Biochemist: The target is a carboxypeptidase regulatory-like domain-containing protein from Planctomycetia, possibly just one domain of it.

Its sequence: MKTHRIIAAALGLFVLAGCSGNSPKTYSVSGKVALVGGDTQKLAGHHIEVALATDPTVRAAGVIGPDGTFSLETLHAGAVLKGVKEGQYQVRILPADEDDNGTKLKKPPIAAKHFKFESSGLSLQVPTTGDVNLELSPR

The starting antibody Fv: VH: EVKLQESGGGLVQPGGSMKLSCVASGFEFKEREMSWVRQSPEKGLEWVAEIQSKSNNYATHYAESVKGKFIISRDDSKSRLYLQMNSLRAEDTGIYYCVLIFLPYFLFLYWGQGTSVTVSS VL: DIQLTQSPAFMAASPGEKVTITCSVSSSSISSYLHWYQQKSETSPKPWIYGTSNLLSGVPVRFSGSGSGTSYSLTISSMEAEDAATYYCQQNRRGRATFGGGTKLEIK

Structure prediction before any mutation:
Amino acid sequence: MKTHRIIAAALGLFVLAGCSGNSPKTYSVSGKVALVGGDTQKLAGHHIEVALATDPTVRAAGVIGPDGTFSLETLHAGAVLKGVKEGQYQVRILPADEDDNGTKLKKPPIAAKHFKFESSGLSLQVPTTGDVNLELSPR
Amino acid sequence: EVKLQESGGGLVQPGGSMKLSCVASGFEFKEREMSWVRQSPEKGLEWVAEIQSKSNNYATHYAESVKGKFIISRDDSKSRLYLQMNSLRAEDTGIYYCVLIFLPYFLFLYWGQGTSVTVSS
Amino acid sequence: DIQLTQSPAFMAASPGEKVTITCSVSSSSISSYLHWYQQKSETSPKPWIYGTSNLLSGVPVRFSGSGSGTSYSLTISSMEAEDAATYYCQQNRRGRATFGGGTKLEIK
Repeated sequence: MKTHRIIAAALGLFVLAGCSGNSPKTYSVSGKVALVGGDTQKLAGHHIEVALATDPTVRAAGVIGPDGTFSLETLHAGAVLKGVKEGQYQVRILPADEDDNGTKLKKPPIAAKHFKFESSGLSLQVPTTGDVNLELSPR
Repeated sequence: EVKLQESGGGLVQPGGSMKLSCVASGFEFKEREMSWVRQSPEKGLEWVAEIQSKSNNYATHYAESVKGKFIISRDDSKSRLYLQMNSLRAEDTGIYYCVLIFLPYFLFLYWGQGTSVTVSS
Repeated sequence: DIQLTQSPAFMAASPGEKVTITCSVSSSSISSYLHWYQQKSETSPKPWIYGTSNLLSGVPVRFSGSGSGTSYSLTISSMEAEDAATYYCQQNRRGRATFGGGTKLEIK
């Protein structure tokens, strides 16, 4: 996972119409999520969301890949920015809503505490010091 | 600035075919999931199809109402999204929107202005 | 498939009135994937509220969203003329999106 860049560029998907003047500074955040004592491959397609502890309306999110990898993006002023604004974040997992066949919702393999910020037991600081490693308890 | 511009709509007879195009700019098109949504007075907004990025093998999904007769596709080198519509019926009449999805929330974030399709004798 | 039923289909409100629009979902939905869109005449829809309760930038704070499971709502604490529009709820499930039938809101 790429941890070489602490400061994300303010360009790319930046939309000027919703953000007059300076764009917010964001930092690259990527890493891995593991299911301790379970099959991490079952996390694929689940989403990871972070919320700033001092202002929960500041959010970033990403999709968990087959090997547990993820990278976060911020929705700001109607634009998608790569990376995350500086600060201390609480982390939660958003449940997948389909099984392997895409036909029925299946029971998540993850302890229920991880679906809410206040109970998840997961946090991260931005900027990060390299790849973020997060461990989830199984159900 | 994200821009999505649809084209290719118009009048077509029942049973006919039509191909819609959407040109995209202002973002890394190849990294994004895209969708078509249609709107009619009778049915309101109706999702039609989605196509995922190359990293997800361009996986596609279709609404049941169009499965087997519509084909979504993309050309990343041209930043274009397409919708091939076959065996058209009156109920396929509507405005067709090209939509950029913000995937972590499945949010339909940016919509084009739409292209009108009328299926009528 | 998941069906979304919006109520009312049409309403009018005077300036300053509280407005509540509901979205009933045929089976439990994930609140982070439940969204609201605003559409004005002859324009495309715009995302308005995402993840049940998060306002898009530029949306006036008189708007709020709430709900969970099978019942969601959009509320305007004090109606203004510029709020007249059609509002759609949407749920999404990986590769499947469903919209409500819309609520046309007019100013009295």

Where is the site?

Structural biologist: On strands carrying His47, Glu49, Ala61, Glu73, Leu75 and Leu94, and on nearby loops, including Pro95 and Asp97. Target residues have no prefix, while H: and L: mark the antibody's heavy and light chains, each numbered sequentially. All structures and binding effects here are predicted, not measured. Each variant is compared with the reference, the best design so far.

Biochemist: What about methionine in place of H:Pro104 and valine in place of H:Tyr110, both in CDR-H3?

Structural biologist: Predicted affinity decreases sharply. Proline lies against Ala61 and Gly62, its backbone hydrogen-bonded to His47; methionine retains only Ala61. Valine cannot reproduce tyrosine's bond to the Gly78 backbone, and the pose moves.

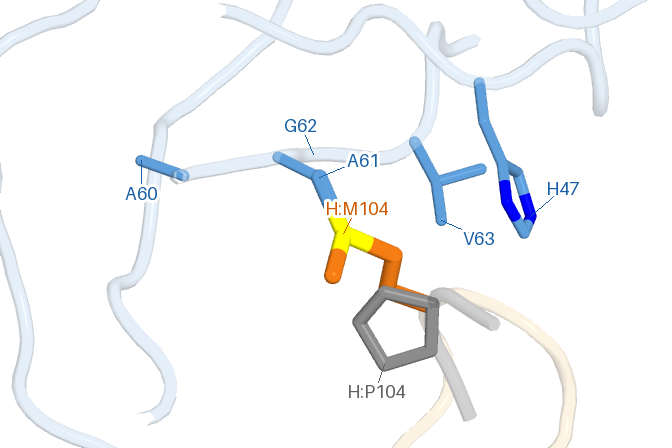
Methionine in place of H:Pro104 near His47, Ala61 and Gly62, with the old side chain gray, the new orange and target residues blue. Each close-up shows one of several predicted models, with close polar atoms joined by dashes; a bond that most other predictions lack is treated as absent in the text.

Biochemist: Tyrosine in place of H:Phe102 and phenylalanine in place of H:Leu107?

Structural biologist: The modelled interaction gets much weaker. Tyrosine still covers Glu73, Leu75 and Val80, and position 107 still only grazes Leu75. The antibody resettles, though, costing H:Pro104 its His47 bond and Gly62 contact.

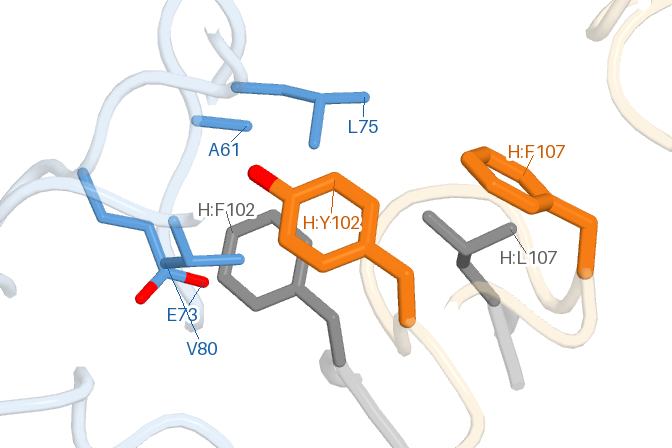
Tyrosine in place of H:Phe102 and phenylalanine in place of H:Leu107, with Glu73, Leu75 and Val80.

Biochemist: Glycine in place of both H:Phe106 and L:Arg93?

Structural biologist: That is predicted to destabilize the complex greatly. The ring against His47 and the salt bridge to Asp97 both disappear, and the pose changes.

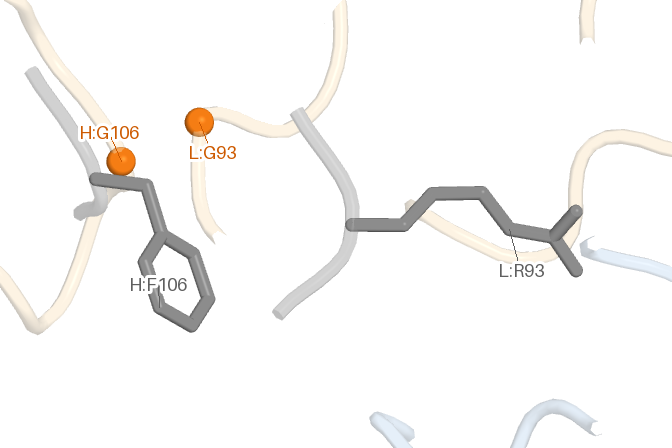
Glycine in place of H:Phe106 and L:Arg93, with the old binder overlaid on the new pose and no target residue close enough to draw.

Biochemist: Serine in place of both H:Gly26 and H:Pro104?

Structural biologist: Far inferior by the score. Position 26, in CDR-H1, makes no lasting contact either way. Serine at 104 bonds to the Ala61 backbone but gives up His47 and Gly62.

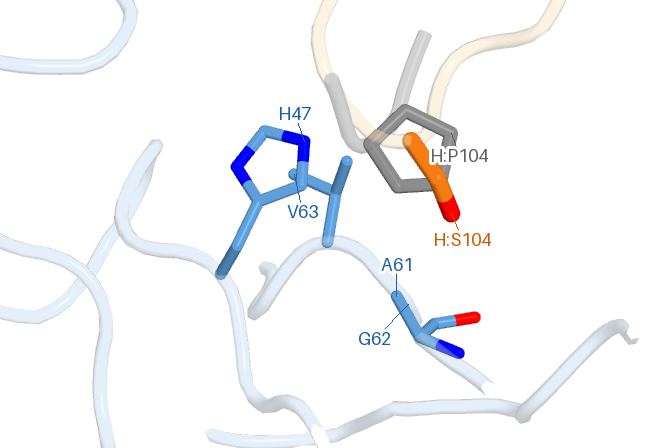
Serine in place of H:Pro104, with His47, Ala61 and Gly62.

Biochemist: And leucine in place of H:Gly26 with valine in place of H:Pro104?

Structural biologist: Again, predicted affinity decreases steeply. Position 26 stays out of contact. Valine touches His47, Ala61 and Gly62, while the backbone bond passes to H:Tyr105. With so much preserved, I suspect proline's rigid ring helps shape the loop.

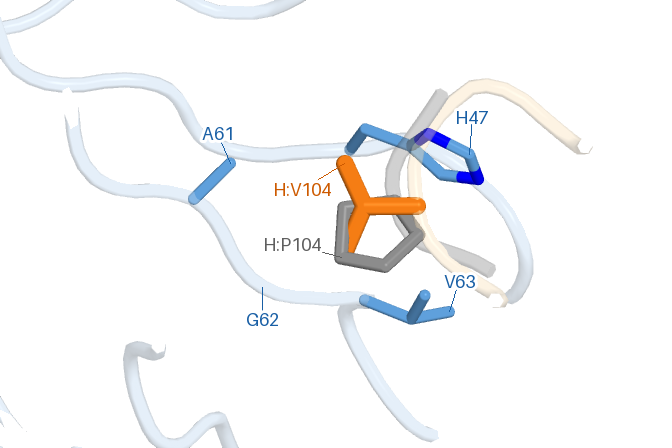
Valine in place of H:Pro104, with His47, Ala61 and Gly62.

Biochemist: Glutamine in place of H:Phe27 and valine in place of H:Leu107?

Structural biologist: These are expected to reduce affinity greatly. Only a glancing Leu75 contact is lost directly, which explains little. The pose shifts, taking H:Phe102 off Glu73, so the original residues may support the loops.

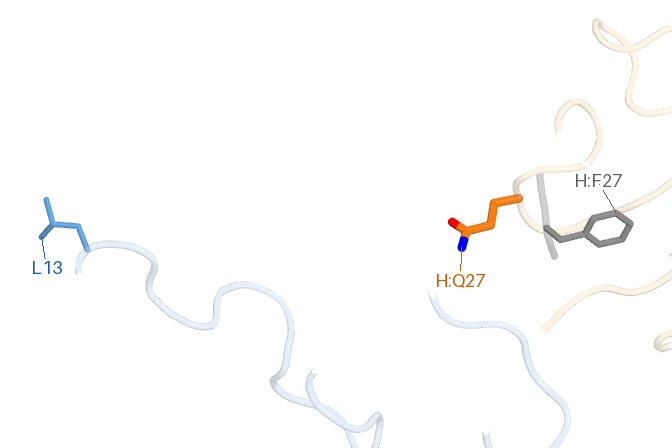
Glutamine in place of H:Phe27, with the target's Leu13.

Biochemist: Alanine in place of L:Ile30 and tyrosine in place of L:Arg94?

Structural biologist: The modelled interaction gets weaker. Alanine is too short to reach Pro95 as isoleucine does. Tyrosine rests on Glu98, which arginine only brushes, but removes a positive charge near an acidic loop.

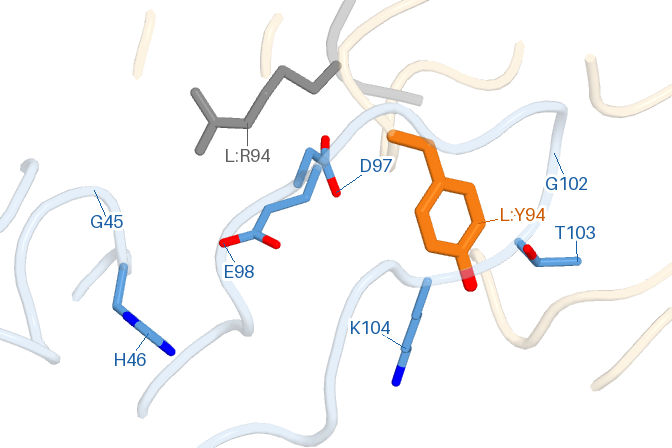
Tyrosine in place of L:Arg94, with Asp97, Glu98 and Lys104.

Biochemist: Tyrosine in place of H:Phe102, now with glycine in place of H:Phe106?

Structural biologist: Inferior by the score. Tyrosine keeps Leu75 and Val80 and bonds to the Glu73 backbone, but glycine removes the ring against His47. The antibody also shifts, and L:Ile30 leaves Pro95.

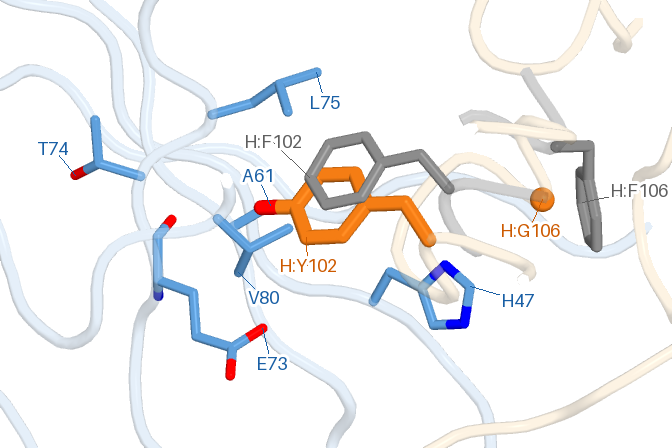
Tyrosine in place of H:Phe102 and glycine in place of H:Phe106, with His47, Glu73, Leu75 and Val80.

Biochemist: Asparagine in place of H:Arg32 and glutamate in place of H:Phe102?

Structural biologist: The variant is far inferior by the score, and its pose is too uncertain to read contacts from. Plausibly, removing arginine's salt bridge to Glu73 while placing an acid beside that glutamate and nonpolar Leu75 is costly.

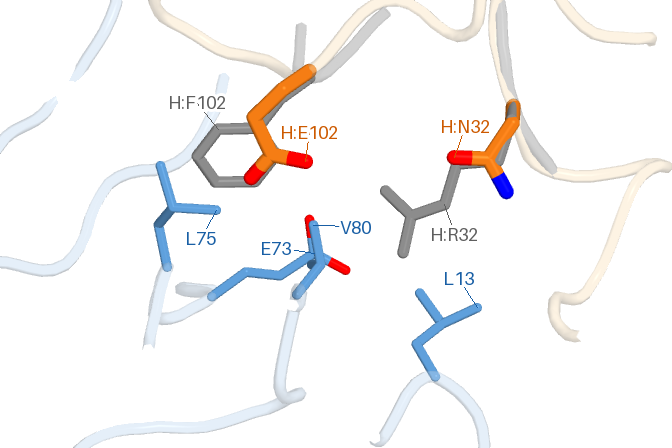
Asparagine in place of H:Arg32 and glutamate in place of H:Phe102, overlaid on the reference pose near Glu73, Leu75 and Val80.

Biochemist: Valine in place of H:Phe106 and serine in place of H:Leu109?

Structural biologist: They are predicted to destabilize the complex severely. Both smaller side chains lose packing, on His47 and Leu75 respectively. In the altered pose, H:Tyr110 also loses its Gly78 bond.

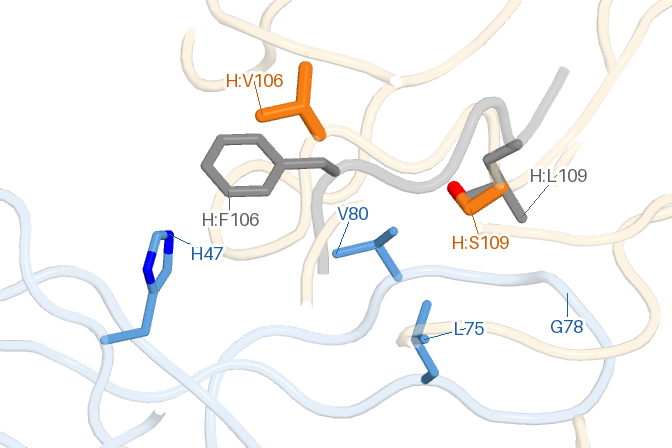
Valine in place of H:Phe106 and serine in place of H:Leu109, with His47, Leu75 and Gly78.

Biochemist: Leucine in place of H:Pro104 and aspartate in place of H:Tyr110?

Structural biologist: Predicted affinity decreases substantially. Leucine keeps only Ala61 of proline's partners, and aspartate lets go of Gly78. The pose moves, and H:Tyr105 stops packing against Glu49 and Ala61.

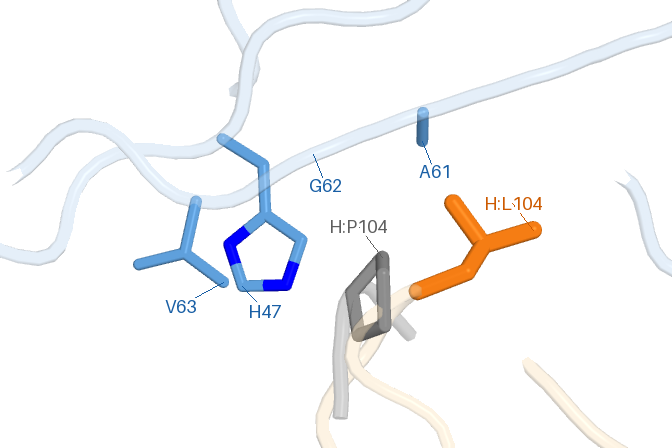
Leucine in place of H:Pro104, with His47, Ala61 and Gly62.

Biochemist: Phenylalanine in place of both H:Tyr105 and H:Tyr110?

Structural biologist: The modelled interaction gets far weaker. Both rings still touch the target, but the bonds to Glu49 and Gly78 vanish and the pose shifts. At least one hydroxyl probably helps position the loop.

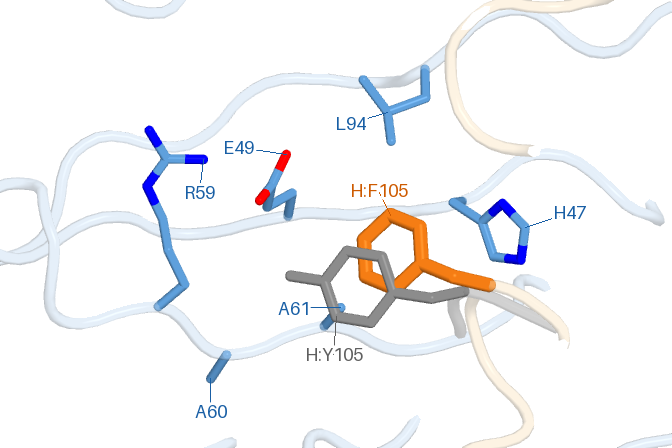
Phenylalanine in place of H:Tyr105, with Glu49, Ala61 and Leu94.

Biochemist: Arginine in place of H:Leu103 and tyrosine in place of L:Ile30?

Structural biologist: Predicted affinity increases, making this the reference. Arginine keeps the Val63 contact, and its backbone and H:Tyr105's bond to His47 instead of H:Pro104's. The larger tyrosine extends from Pro95 to Asp97, while L:Tyr33 and L:Arg94 gain bonds to the target backbone. Either edit could be responsible.

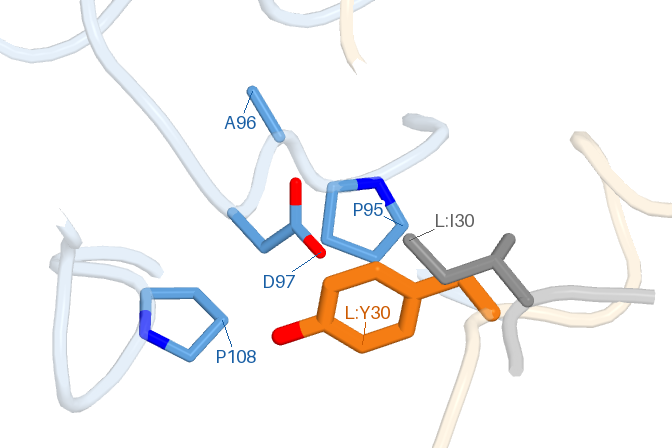
Tyrosine in place of L:Ile30, with Pro95 and Asp97.

Biochemist: Glutamine in place of H:Leu109 and arginine in place of H:Tyr110?

Structural biologist: Expected affinity is much reduced. Glutamine stays on Leu75 and takes over bonding to Gly78, but arginine finds no lasting partner. H:Tyr105 and L:Tyr33 lose their new bonds to His47 and Leu94.

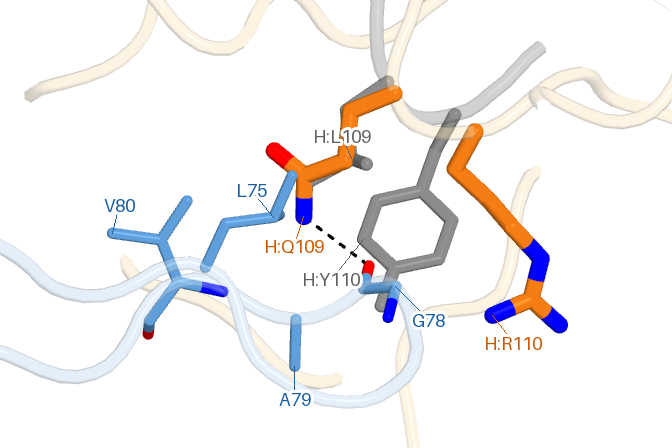
Glutamine in place of H:Leu109 and arginine in place of H:Tyr110, with Leu75 and Gly78.

Biochemist: Phenylalanine in place of L:Tyr33 and leucine in place of L:Asn54?

Structural biologist: Superior by the score, so this becomes the reference. Phenylalanine gives up tyrosine's hydrogen bonds but packs against His47 and Leu94. Leucine, in CDR-L2, settles on Thr57 and Arg59, where asparagine only skims Arg59. L:Ser32 gains a bond to Arg92, and H:Pro104 regains its own to His47. Added nonpolar packing may help, but the edits cannot be separated.

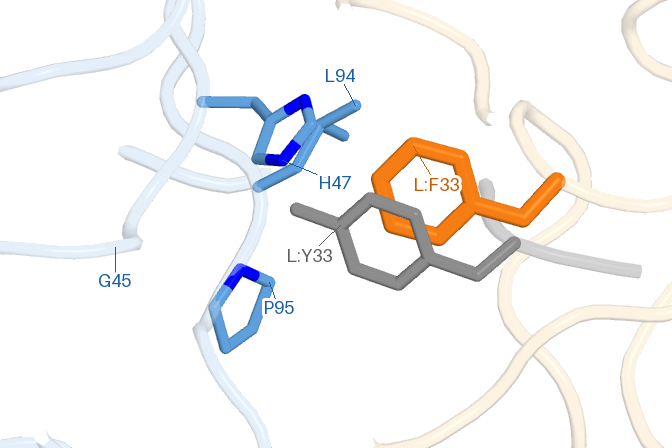
Phenylalanine in place of L:Tyr33, with His47, Leu94 and Pro95.

Biochemist: Asparagine in place of H:Leu109 and arginine in place of L:Tyr30?

Structural biologist: Predicted affinity is essentially unchanged, so the reference stands. Asparagine trades Leu75 packing for a Gly78 backbone bond. Arginine keeps Pro95 and adds a salt bridge to Asp97. Gains and losses may cancel.

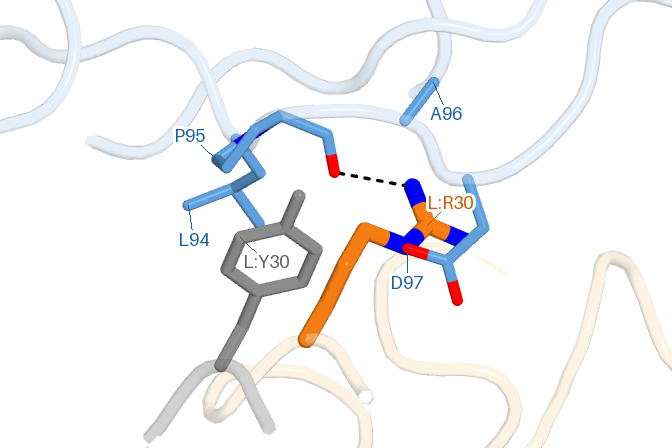
Arginine in place of L:Tyr30, with Pro95, Ala96 and Asp97.

Biochemist: Alanine in place of L:Ser32 and tyrosine in place of L:Ser57?

Structural biologist: About level by the score, so neither is kept. Alanine retains Leu94 but drops serine's bonds to Glu49 and Arg92, while tyrosine meets Ala77 as serine does. Those bonds may add little, unless tyrosine compensates.

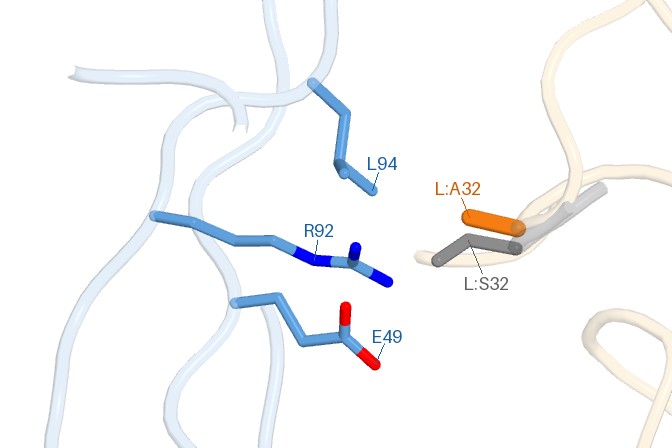
Alanine in place of L:Ser32, with Glu49, Arg92 and Leu94.

Biochemist: Which design comes out best?

Structural biologist: The one carrying H:Arg103, L:Tyr30, L:Phe33 and L:Leu54. It is far superior to the start by the score, with a confidently predicted interface.

Its sequence: VH: EVKLQESGGGLVQPGGSMKLSCVASGFEFKEREMSWVRQSPEKGLEWVAEIQSKSNNYATHYAESVKGKFIISRDDSKSRLYLQMNSLRAEDTGIYYCVLIFRPYFLFLYWGQGTSVTVSS VL: DIQLTQSPAFMAASPGEKVTITCSVSSSSYSSFLHWYQQKSETSPKPWIYGTSLLLSGVPVRFSGSGSGTSYSLTISSMEAEDAATYYCQQNRRGRATFGGGTKLEIK

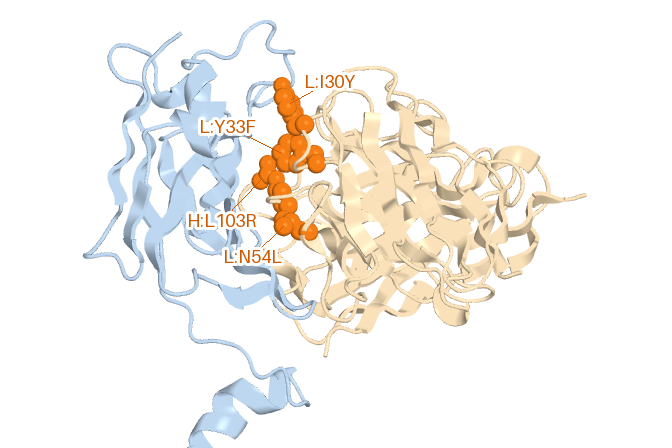
The final complex, with the target pale blue, the binder pale orange and side chains differing from the start as orange spheres.

Biochemist: So what does this target want?

Structural biologist: The predictions favor a largely preserved CDR-H3: H:Phe102 over Leu75 and Val80, rigid H:Pro104 against Ala61 and Gly62, H:Phe106 on His47, and tyrosines at H:105 and H:110 bonding to Glu49 and Gly78. Around it, they favor complementary charges, with H:Glu31 meeting Lys82, H:Arg32 meeting Glu73 and L:Arg93 meeting Asp97.

There is more freedom at H:103, where arginine fits against Val63, and in the light chain: a large side chain at L:30 for Pro95, a ring at L:33 for His47 and Leu94, and leucine at L:54 for Thr57 and Arg59. Because edits come in pairs, individual contributions remain inferences. The predictions argue against replacing the proline, shrinking those CDR-H3 rings, removing both tyrosine hydroxyls, or putting an acid beside Glu73.